# Side-chain replacements in a nanobody against a bacterial (2Fe-2S)-binding protein

The target is a bacterial (2Fe-2S)-binding protein.

Target sequence: MSWEAICLVSALPVNELQEFMTSDGALVIVMHNALDEIKVYQGLCPHQRRSLADGYLGNNLLTCAAHMWQFDLQNGKGVNGTDCNLASYPTKIDGDQLMIDASAVEANSLW

Starting nanobody, the first reference, numbered sequentially along its chain: DVQLQASGGGSVQAGGSLRLSCVASQNIDDSWLMGWYRQVPGSQRERVALITIKYILYAGSVEGRFTISRDNAKNSIYLQMNNLKPEDSAVYYCRATYRAEYWGQGTQVTVSS

Predicted starting complex, target first:
């Protein structure tokens, strides 16, 4: 396990995606939802080399801008014909720091 | 906090070139996620280019024409824009992220046909 700070919790707007970078340069997306849960997933679309932060968010459903693959941000699962899930990162909060463990996480990719 | 100053915009004919600069008020290094975004009034802000320690991403509409670069010694990133098209007209913003996100004020690019 290798915990690293990714962002400040106080910097996260509710129900909006935010994009950050891990210490080794991987993109992640962070979602702080209305139930005060924080979800962290891979930031690159598994289908195309495209940032998911460029996608469209509605009703906790993220649609990738490239080919309209859709993911349920409650659990990272592909929906509506999407063949792949988003990899999720373990999280914990230390003061105002949102910490993730990227050491065991490999982003899903078909490209 | 971090202040970002974008500059280099202007008016240019289609086919022309511009180089945008973004200077940070404090030292930046490769641990900072840096990028360029653009916005046309009434539309959502879109990513143009992104640079990390691992890779560079471009919007499909600009790939092959735009180049993002980073000069950490000058606390700066750049966007070289070649073969400009009227569709590239927008306000261009730089973004920097390290534990929080920071935005520049923007610089206008206008490409006439």
């Amino acid at each position: 396990m290798s915990w690293e700070a990714i962002c400040l919790v106080s910097a996260l707007p509710v129900n909006e995606l935010q994009e950050f970078m891990t210490s080794d340069g991987a993109l992640v997306i962070v979602m702080h939802n209305a139930l005060d849960e924080i979800k962290v997933y891979q930031g690159l679309c598994p289908h195309q080399r495209r940032s998911l932060a460029d996608g469209y968010l509605g009703n906790n459903l993220l649609t990738c801008a490239a080919h309209m693959w859709q993911f349920d941000l409650q659990n990272g699962k592909g929906v509506n014909g999407t063949d792949c899930n988003l990899a999720s990162y373990p999280t914990k909060i230390d003061g105002d720091q949102l910490m993730i463990d990227a050491s065991a996480v490999e982003a899903n990719s078909l490209w | 906090d971090v202040q970002l100053q974008a500059s280099g915009g202007g008016s240019v004919q289609a086919g022309g070139s511009l180089r945008l600069s973004c200077v940070a008020s404090q030292n930046i290094d490769d641990s900072w996620l840096m990028g360029w975004y653009r916005q046309v009034p009434g539309s959502q802000r879109e990513r143009v280019a992104l640079i990390t320690i691992k890779y560079i991403l471009y919007a499909g509409s600009v790939e092959g024409r735009f180049t993002i670069s980073r000069d950490n010694a000058k606390n700066s990133i750049y966007l070289q824009m070649n073969n400009l098209k009227p569709e590239d007209s927008a306000v261009y913003y730089c973004r920097a992220t390290y534990r929080a996100e920071y935005w520049g004020q923007g610089t206008q690019v206008t490409v006439s046909s």

All structures and changes in binding described here are computed, not measured.

## Tyr55→Trp/Arg95→Tyr

With Tyr55→Trp/Arg95→Tyr, the nanobody is predicted to bind far worse. In the reference, Tyr55 in CDR2 lies against target Leu27 and Leu44 and hydrogen-bonds to the Leu27 backbone. Arg95 in CDR3 forms a salt bridge with target Glu19 and also bonds to its backbone. The mutant cannot be placed reliably, so the bulk of tryptophan and the lost positive charge are only possible causes.

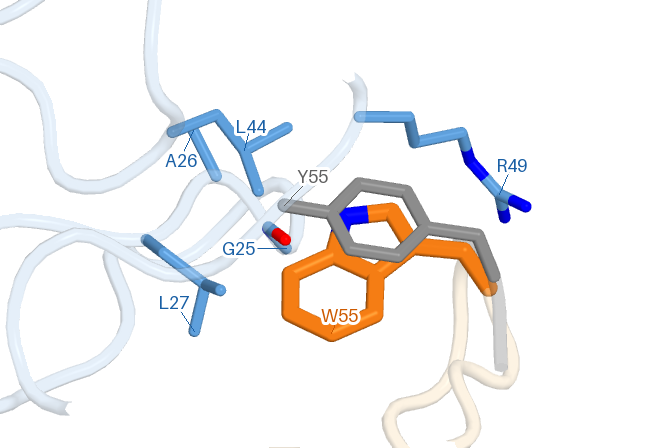
Tyr55→Trp overlaid on the reference pose near target Leu27, Leu44 and Arg49, with the old side chain gray, the new one orange and target residues blue. Only one of the repeated predictions is pictured each time, with dashes for its possible hydrogen bonds; only those that persist from model to model count as bonds in the text.

## Tyr55→Lys/Leu57→Phe

Relative to the reference, Tyr55→Lys/Leu57→Phe weakens the predicted association. Lysine puts a charge where the tyrosine ring meets the target leucines, while phenylalanine enlarges a CDR2 residue that rests on target Arg49. Either could fit poorly, but the mutant's position is too uncertain to show new contacts.

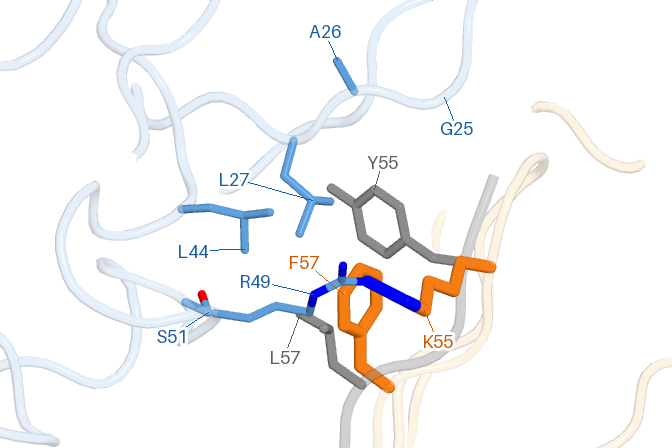
Tyr55→Lys/Leu57→Phe with target Leu27, Leu44, Arg49 and Ser51.

## Ser31→Gly/Ile53→Met/Tyr55→Arg/Ala100→Val

This mutant shows a loss in computed affinity. In the reference, binder Ile53 sits against target Asp24 and Gly25, whereas binder Ser31 and Ala100 only graze the surface. No dependable binding geometry emerges. Exchanging the Tyr55 ring for a charged group is again a plausible cost, though it cannot be separated from the other replacements.

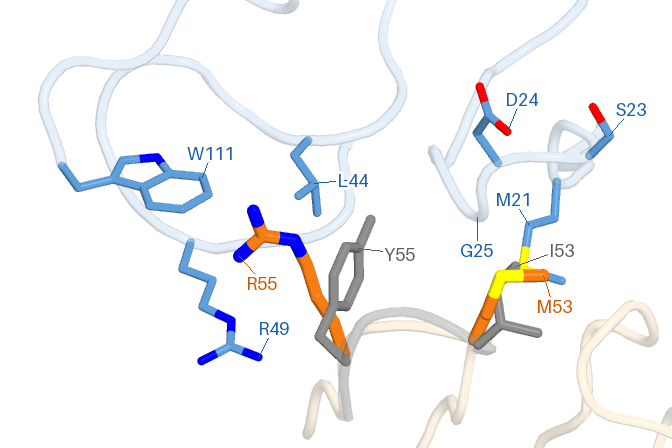
Tyr55→Arg and Ile53→Met with target Met21, Asp24, Gly25, Leu44 and Arg49.

## Thr52→Ile/Tyr55→Ile

If Thr52→Ile/Tyr55→Ile is introduced, the nanobody is expected to bind much more weakly. Binder Thr52 fits against target Met21 and Leu27, where a larger residue may be crowded. Isoleucine keeps position 55 hydrophobic but lacks the reach and hydroxyl of tyrosine. Both explanations are inferences, since the mutant has no trustworthy pose.

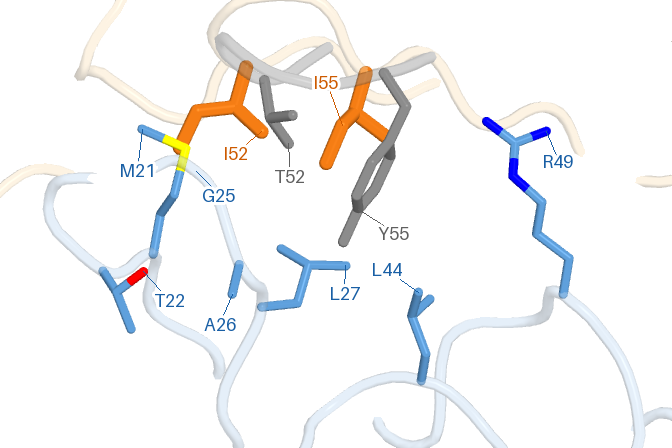
Thr52→Ile/Tyr55→Ile overlaid on the reference pose, with target Met21, Leu27 and Leu44.

## Ile53→Leu/Arg99→Met

Ile53→Leu/Arg99→Met strengthens the modelled association, and this mutant becomes the reference. In CDR3, Met99 gives up the arginine's hydrogen bond to the backbone of target Ala5. It keeps the main-chain bond with target Leu8 and extends its packing from Ala5 and Cys7 to Ile6, Leu8 and Gln97. A flexible, uncharged side chain plausibly suits this largely nonpolar strand. Binder Leu53 may also contribute, as it reaches target Met21 while staying against Asp24 and Gly25.

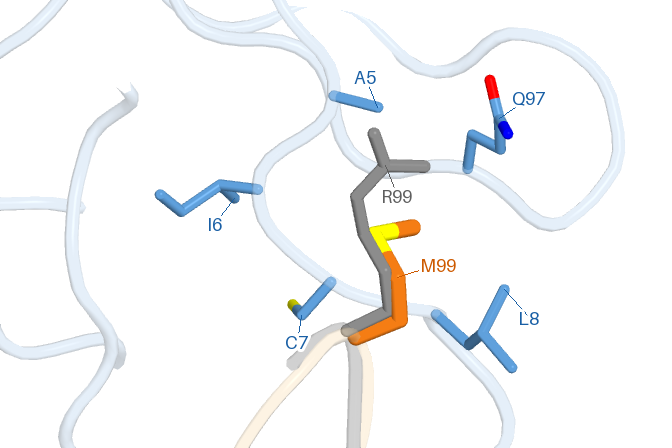
Arg99→Met with target Ala5, Ile6, Cys7, Leu8 and Gln97.

## Ser31→Thr/Leu50→Met

Ser31→Thr/Leu50→Met gives essentially no change in predicted affinity and is not retained. Binder Thr31 skims target Met21 as serine does, and Met50 takes over the leucine's contact with target Leu27. Binder Tyr55 loses its hydrogen bond to the target Leu27 backbone, which suggests that this bond is not the tyrosine's main contribution.

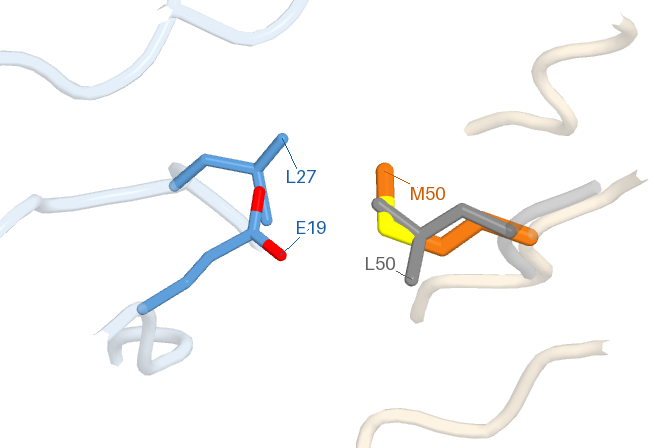
Leu50→Met with target Glu19 and Leu27.

## Leu33→Asn/Leu50→Ile

With Leu33→Asn/Leu50→Ile, binding is predicted to be far poorer. Leu33 in CDR1 nestles among target Glu19, Phe20, Met21 and Leu27, a mostly hydrophobic patch that probably compensates a polar amide poorly for lost water. Isoleucine also changes the shape of binder position 50 beside target Leu27. The complex is too uncertain to distinguish these effects.

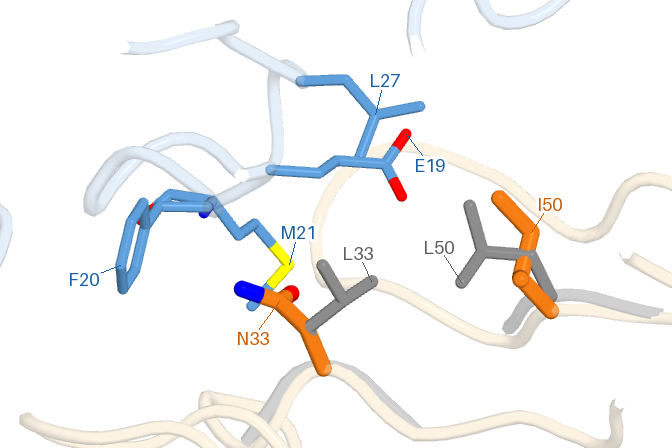
Leu33→Asn/Leu50→Ile overlaid on the reference pose, with target Glu19, Phe20, Met21 and Leu27.

## Arg95→Asn/Ala100→Trp

Compared with the reference, Arg95→Asn/Ala100→Trp greatly weakens the computed association. Asparagine is short and neutral and cannot reproduce the salt bridge to target Glu19. Tryptophan adds considerable bulk where alanine just brushes target Ala11 and Phe20. Lost charge pairing and crowding are both possible, but no reliable pose supports either.

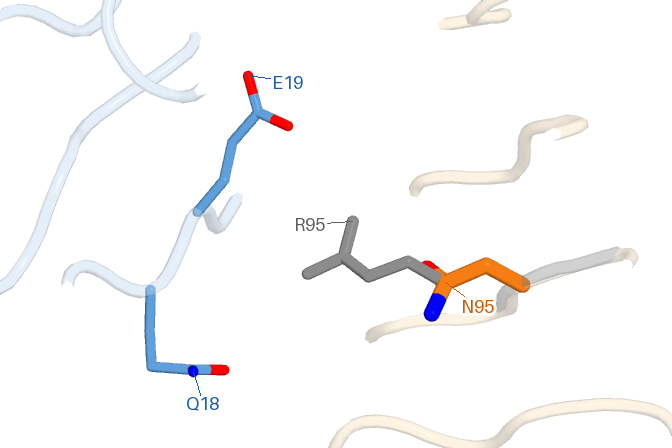
Arg95→Asn overlaid on the reference pose, with target Gln18 and Glu19.

## Leu33→Arg/Tyr55→Gly

Leu33→Arg/Tyr55→Gly brings a large loss in predicted affinity. Arginine would carry a charge into the patch around target Phe20 and Met21, and glycine removes the side chain that covers target Leu27 and Leu44. The mutant finds no well-defined position, consistent with disrupted hydrophobic packing at either site.

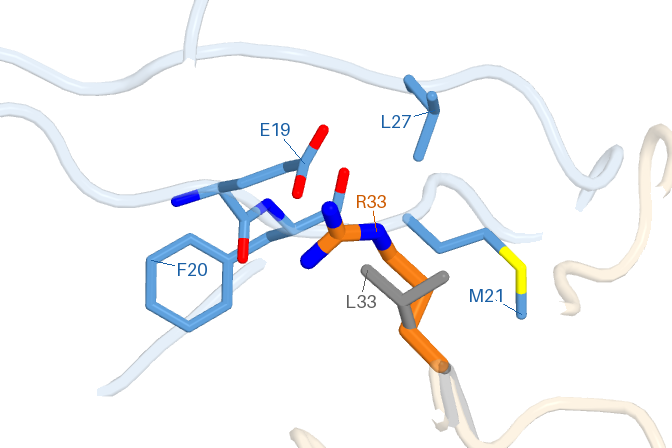
Leu33→Arg overlaid on the reference pose, with target Glu19, Phe20, Met21 and Leu27.

## Ser31→Lys/Glu101→Pro

If Ser31→Lys/Glu101→Pro is made, the nanobody is expected to bind better, and both replacements are carried forward. The contacts do not explain the gain: Lys31 remains at the fringe of target Met21, and Pro101 only grazes target Ala11 and Gln18. Proline may stiffen CDR3, or the more positive net charge may suit a site containing target Glu19, Asp24 and Asp54.

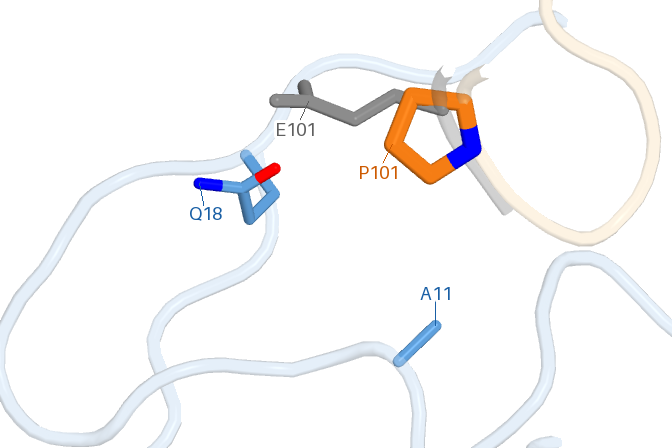
Glu101→Pro with target Ala11 and Gln18.

## Asp29→Thr/Leu33→Ile/Thr52→Ala/Thr97→Asn

This combination strengthens the predicted association and becomes the reference. Binder Ile33 keeps the leucine's packing partners, and Asn97 adds a hydrogen bond to the backbone of target Glu19 while staying against Phe20. Binder Ala52 gives up most of the threonine's packing, along with a hydrogen bond that the threonine makes to the target Gly25 backbone in the preceding reference. Position 29 has no lasting contact in either form.

Neighboring residues also adjust. Binder Lys54 gains a hydrogen bond to the backbone of target Asp24, Arg95 gains one to target Gln18, and Leu53 settles against target Met21. Binder Leu50 eases away from target Leu27, and Leu53 and Lys54 stop packing against target Asp24. No single replacement can be credited.

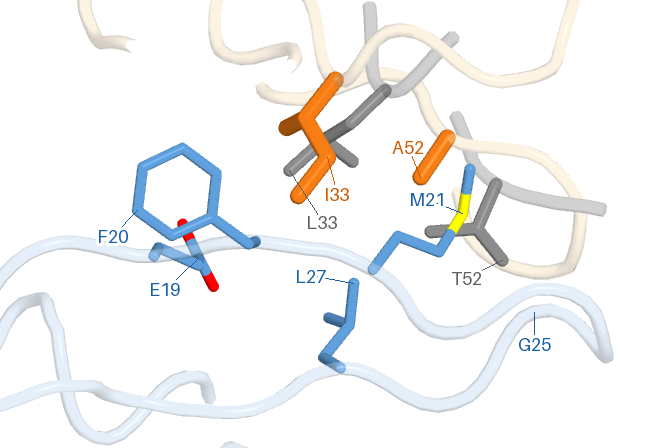
Leu33→Ile and Thr52→Ala with target Glu19, Phe20, Met21, Gly25 and Leu27.

## Asp30→Ser/Trp32→Ala

Asp30→Ser/Trp32→Ala yields a gain in computed affinity and is adopted as the reference. Both CDR1 positions make only glancing contact with target Met21 before and after, and binder Tyr55 loses a contact with target Arg49, so the interface offers no clear explanation. Removing an acidic group or a bulky ring may help the loop sit beside the target.

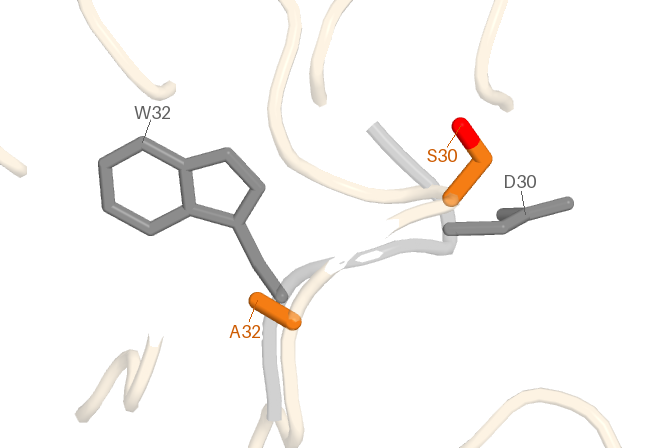
Asp30→Ser/Trp32→Ala, with no target residue near enough to be drawn.

## Leu50→Val/Leu53→Lys/Lys54→Leu/Tyr98→Ser

With these replacements, the nanobody is predicted to bind far worse. Binder Lys53 keeps the leucine's contacts and adds a hydrogen bond to the backbone of target Ser23, and Met99 picks up target Ile6. However, Leu54 loses the lysine's bond to the target Asp24 backbone, Val50 has no stable contact, and Arg95 releases target Gln18. Binder Ser98 stays peripheral. The lost bonds, or a charge beside target Met21, may outweigh the additions.

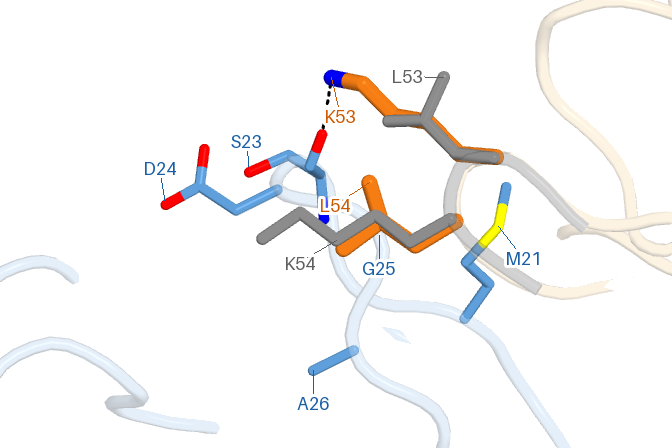
Leu53→Lys and Lys54→Leu with target Met21, Ser23, Asp24 and Gly25.

## Ala52→Asp/Tyr55→Asp

Relative to the reference, Ala52→Asp/Tyr55→Asp sharply weakens the modelled association. Binder Asp55 forms a salt bridge with target Arg49 but abandons Leu27 and Leu44, while binder Asp52 brings a carboxylate against target Met21. The new ion pair apparently cannot repay the combined cost of lost aromatic packing and a charge next to nonpolar surface.

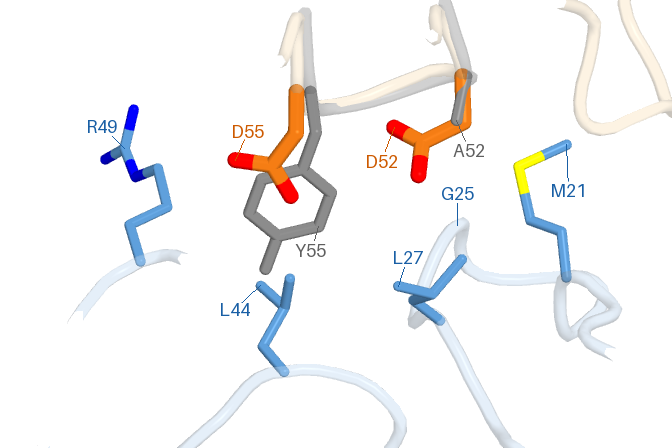
Ala52→Asp/Tyr55→Asp with target Met21, Leu27, Leu44 and Arg49.

## Ala32→Leu/Tyr98→Met

Ala32→Leu/Tyr98→Met shows a large loss in predicted affinity. The contact changes are too small to account for it: Leu32 still only brushes target Met21, Met98 loses the tyrosine's faint contact with target Phe20, and Met99 gains target Ile6. An effect on loop shape is possible, and a preference for a small residue at binder position 32 would also fit the earlier Trp32→Ala mutant.

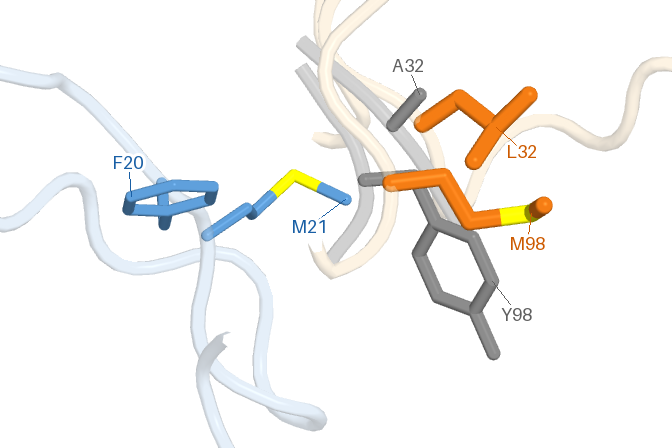
Ala32→Leu/Tyr98→Met with target Phe20 and Met21.

## Leu57→Glu/Asn97→Thr

If Leu57→Glu/Asn97→Thr is introduced, weaker binding is expected. Binder Glu57 leaves target Arg49 for Arg50 and bonds to the backbone of Ser51, but it lies close to target Asp54, which probably repels it. Binder Thr97 keeps the bond to the target Glu19 backbone and the Phe20 contact, yet no longer packs against Glu19. Binder Lys54 slips off target Gly25, and new contacts from Lys54 and Tyr55 to target Arg49 appear not to compensate.

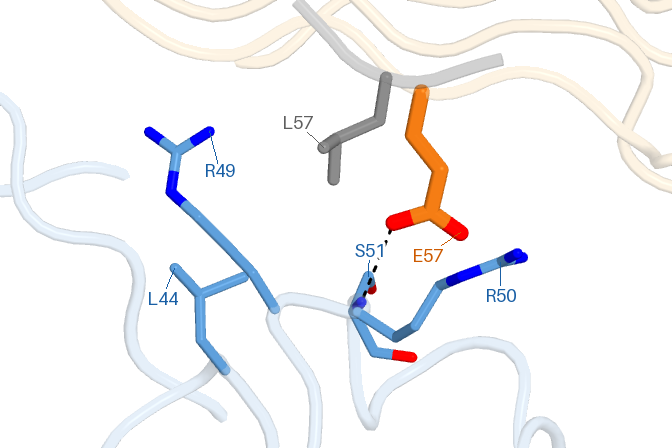
Leu57→Glu with target Leu44, Arg49, Arg50 and Ser51.

## Leu53→Tyr/Asn97→Ser

Leu53→Tyr/Asn97→Ser weakens the computed association. Binder Tyr53 meets target Met21 and Gly25 just as leucine does. Binder Ser97 preserves the hydrogen bond to the target Glu19 backbone but loses the packing against Glu19 and Phe20. Serine may be too small for this site, although a cost from the tyrosine cannot be excluded.

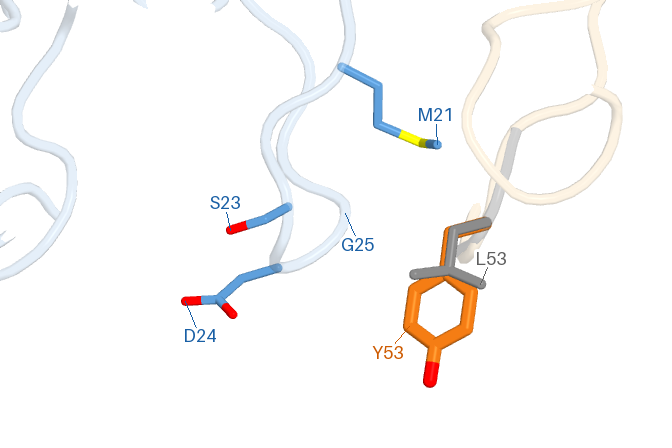
Leu53→Tyr with target Met21, Ser23, Asp24 and Gly25.

## The accumulated replacements

The best design overall is the reference established by Asp30→Ser/Trp32→Ala. It carries Asp29→Thr/Asp30→Ser/Ser31→Lys/Trp32→Ala/Leu33→Ile in CDR1, Thr52→Ala/Ile53→Leu in CDR2 and Thr97→Asn/Arg99→Met/Glu101→Pro in CDR3. It is predicted to bind far better than the starting nanobody, and its interface is modelled with confidence.

Final sequence: DVQLQASGGGSVQAGGSLRLSCVASQNITSKAIMGWYRQVPGSQRERVALIALKYILYAGSVEGRFTISRDNAKNSIYLQMNNLKPEDSAVYYCRANYMAPYWGQGTQVTVSS

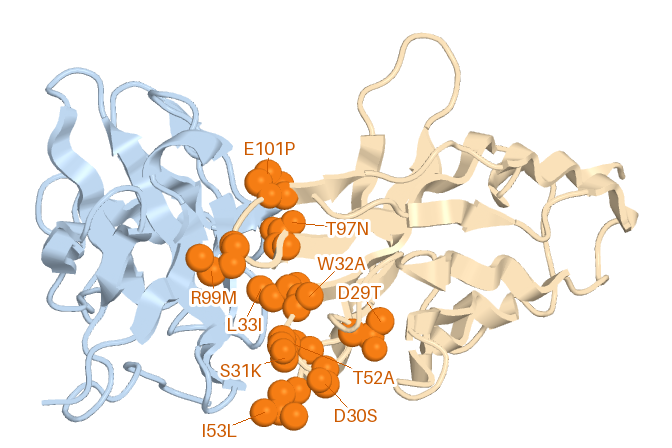
The whole final complex, with the target pale blue, the binder pale orange and the side chains that differ from the start as orange spheres.

## What the target asks of a binder

The predictions favor nonpolar coverage of target Phe20, Met21, Leu27 and Leu44. On the binder, this means isoleucine or leucine at 33, leucine at 53 and tyrosine at 55, where every mutant lacking that tyrosine fares worse. Binder Leu57 rests on target Arg49, and Met99 lies along the target strand from Ala5 to Leu8, held by a main-chain hydrogen bond.

Polar side chains are favored around this core. Framework Arg47, which is never varied, forms salt bridges with target Glu19 and Asp54 and bonds to Ser51. Binder Lys54 bonds to the target Asp24 backbone and Arg95 to target Gln18, while Asn97 combines packing with a bond to the target Glu19 backbone. Alanine at binder positions 32 and 52 and fewer acidic loop residues also accompany predicted gains.

The predictions disfavor polar or charged residues at binder position 33, acidic residues at 52, 55 or 57, and the removal of Tyr55 or Arg95. They also argue against trading hydrophobic packing for a new salt bridge or hydrogen bond. Because every mutant combines replacements, each single-position preference remains an inference.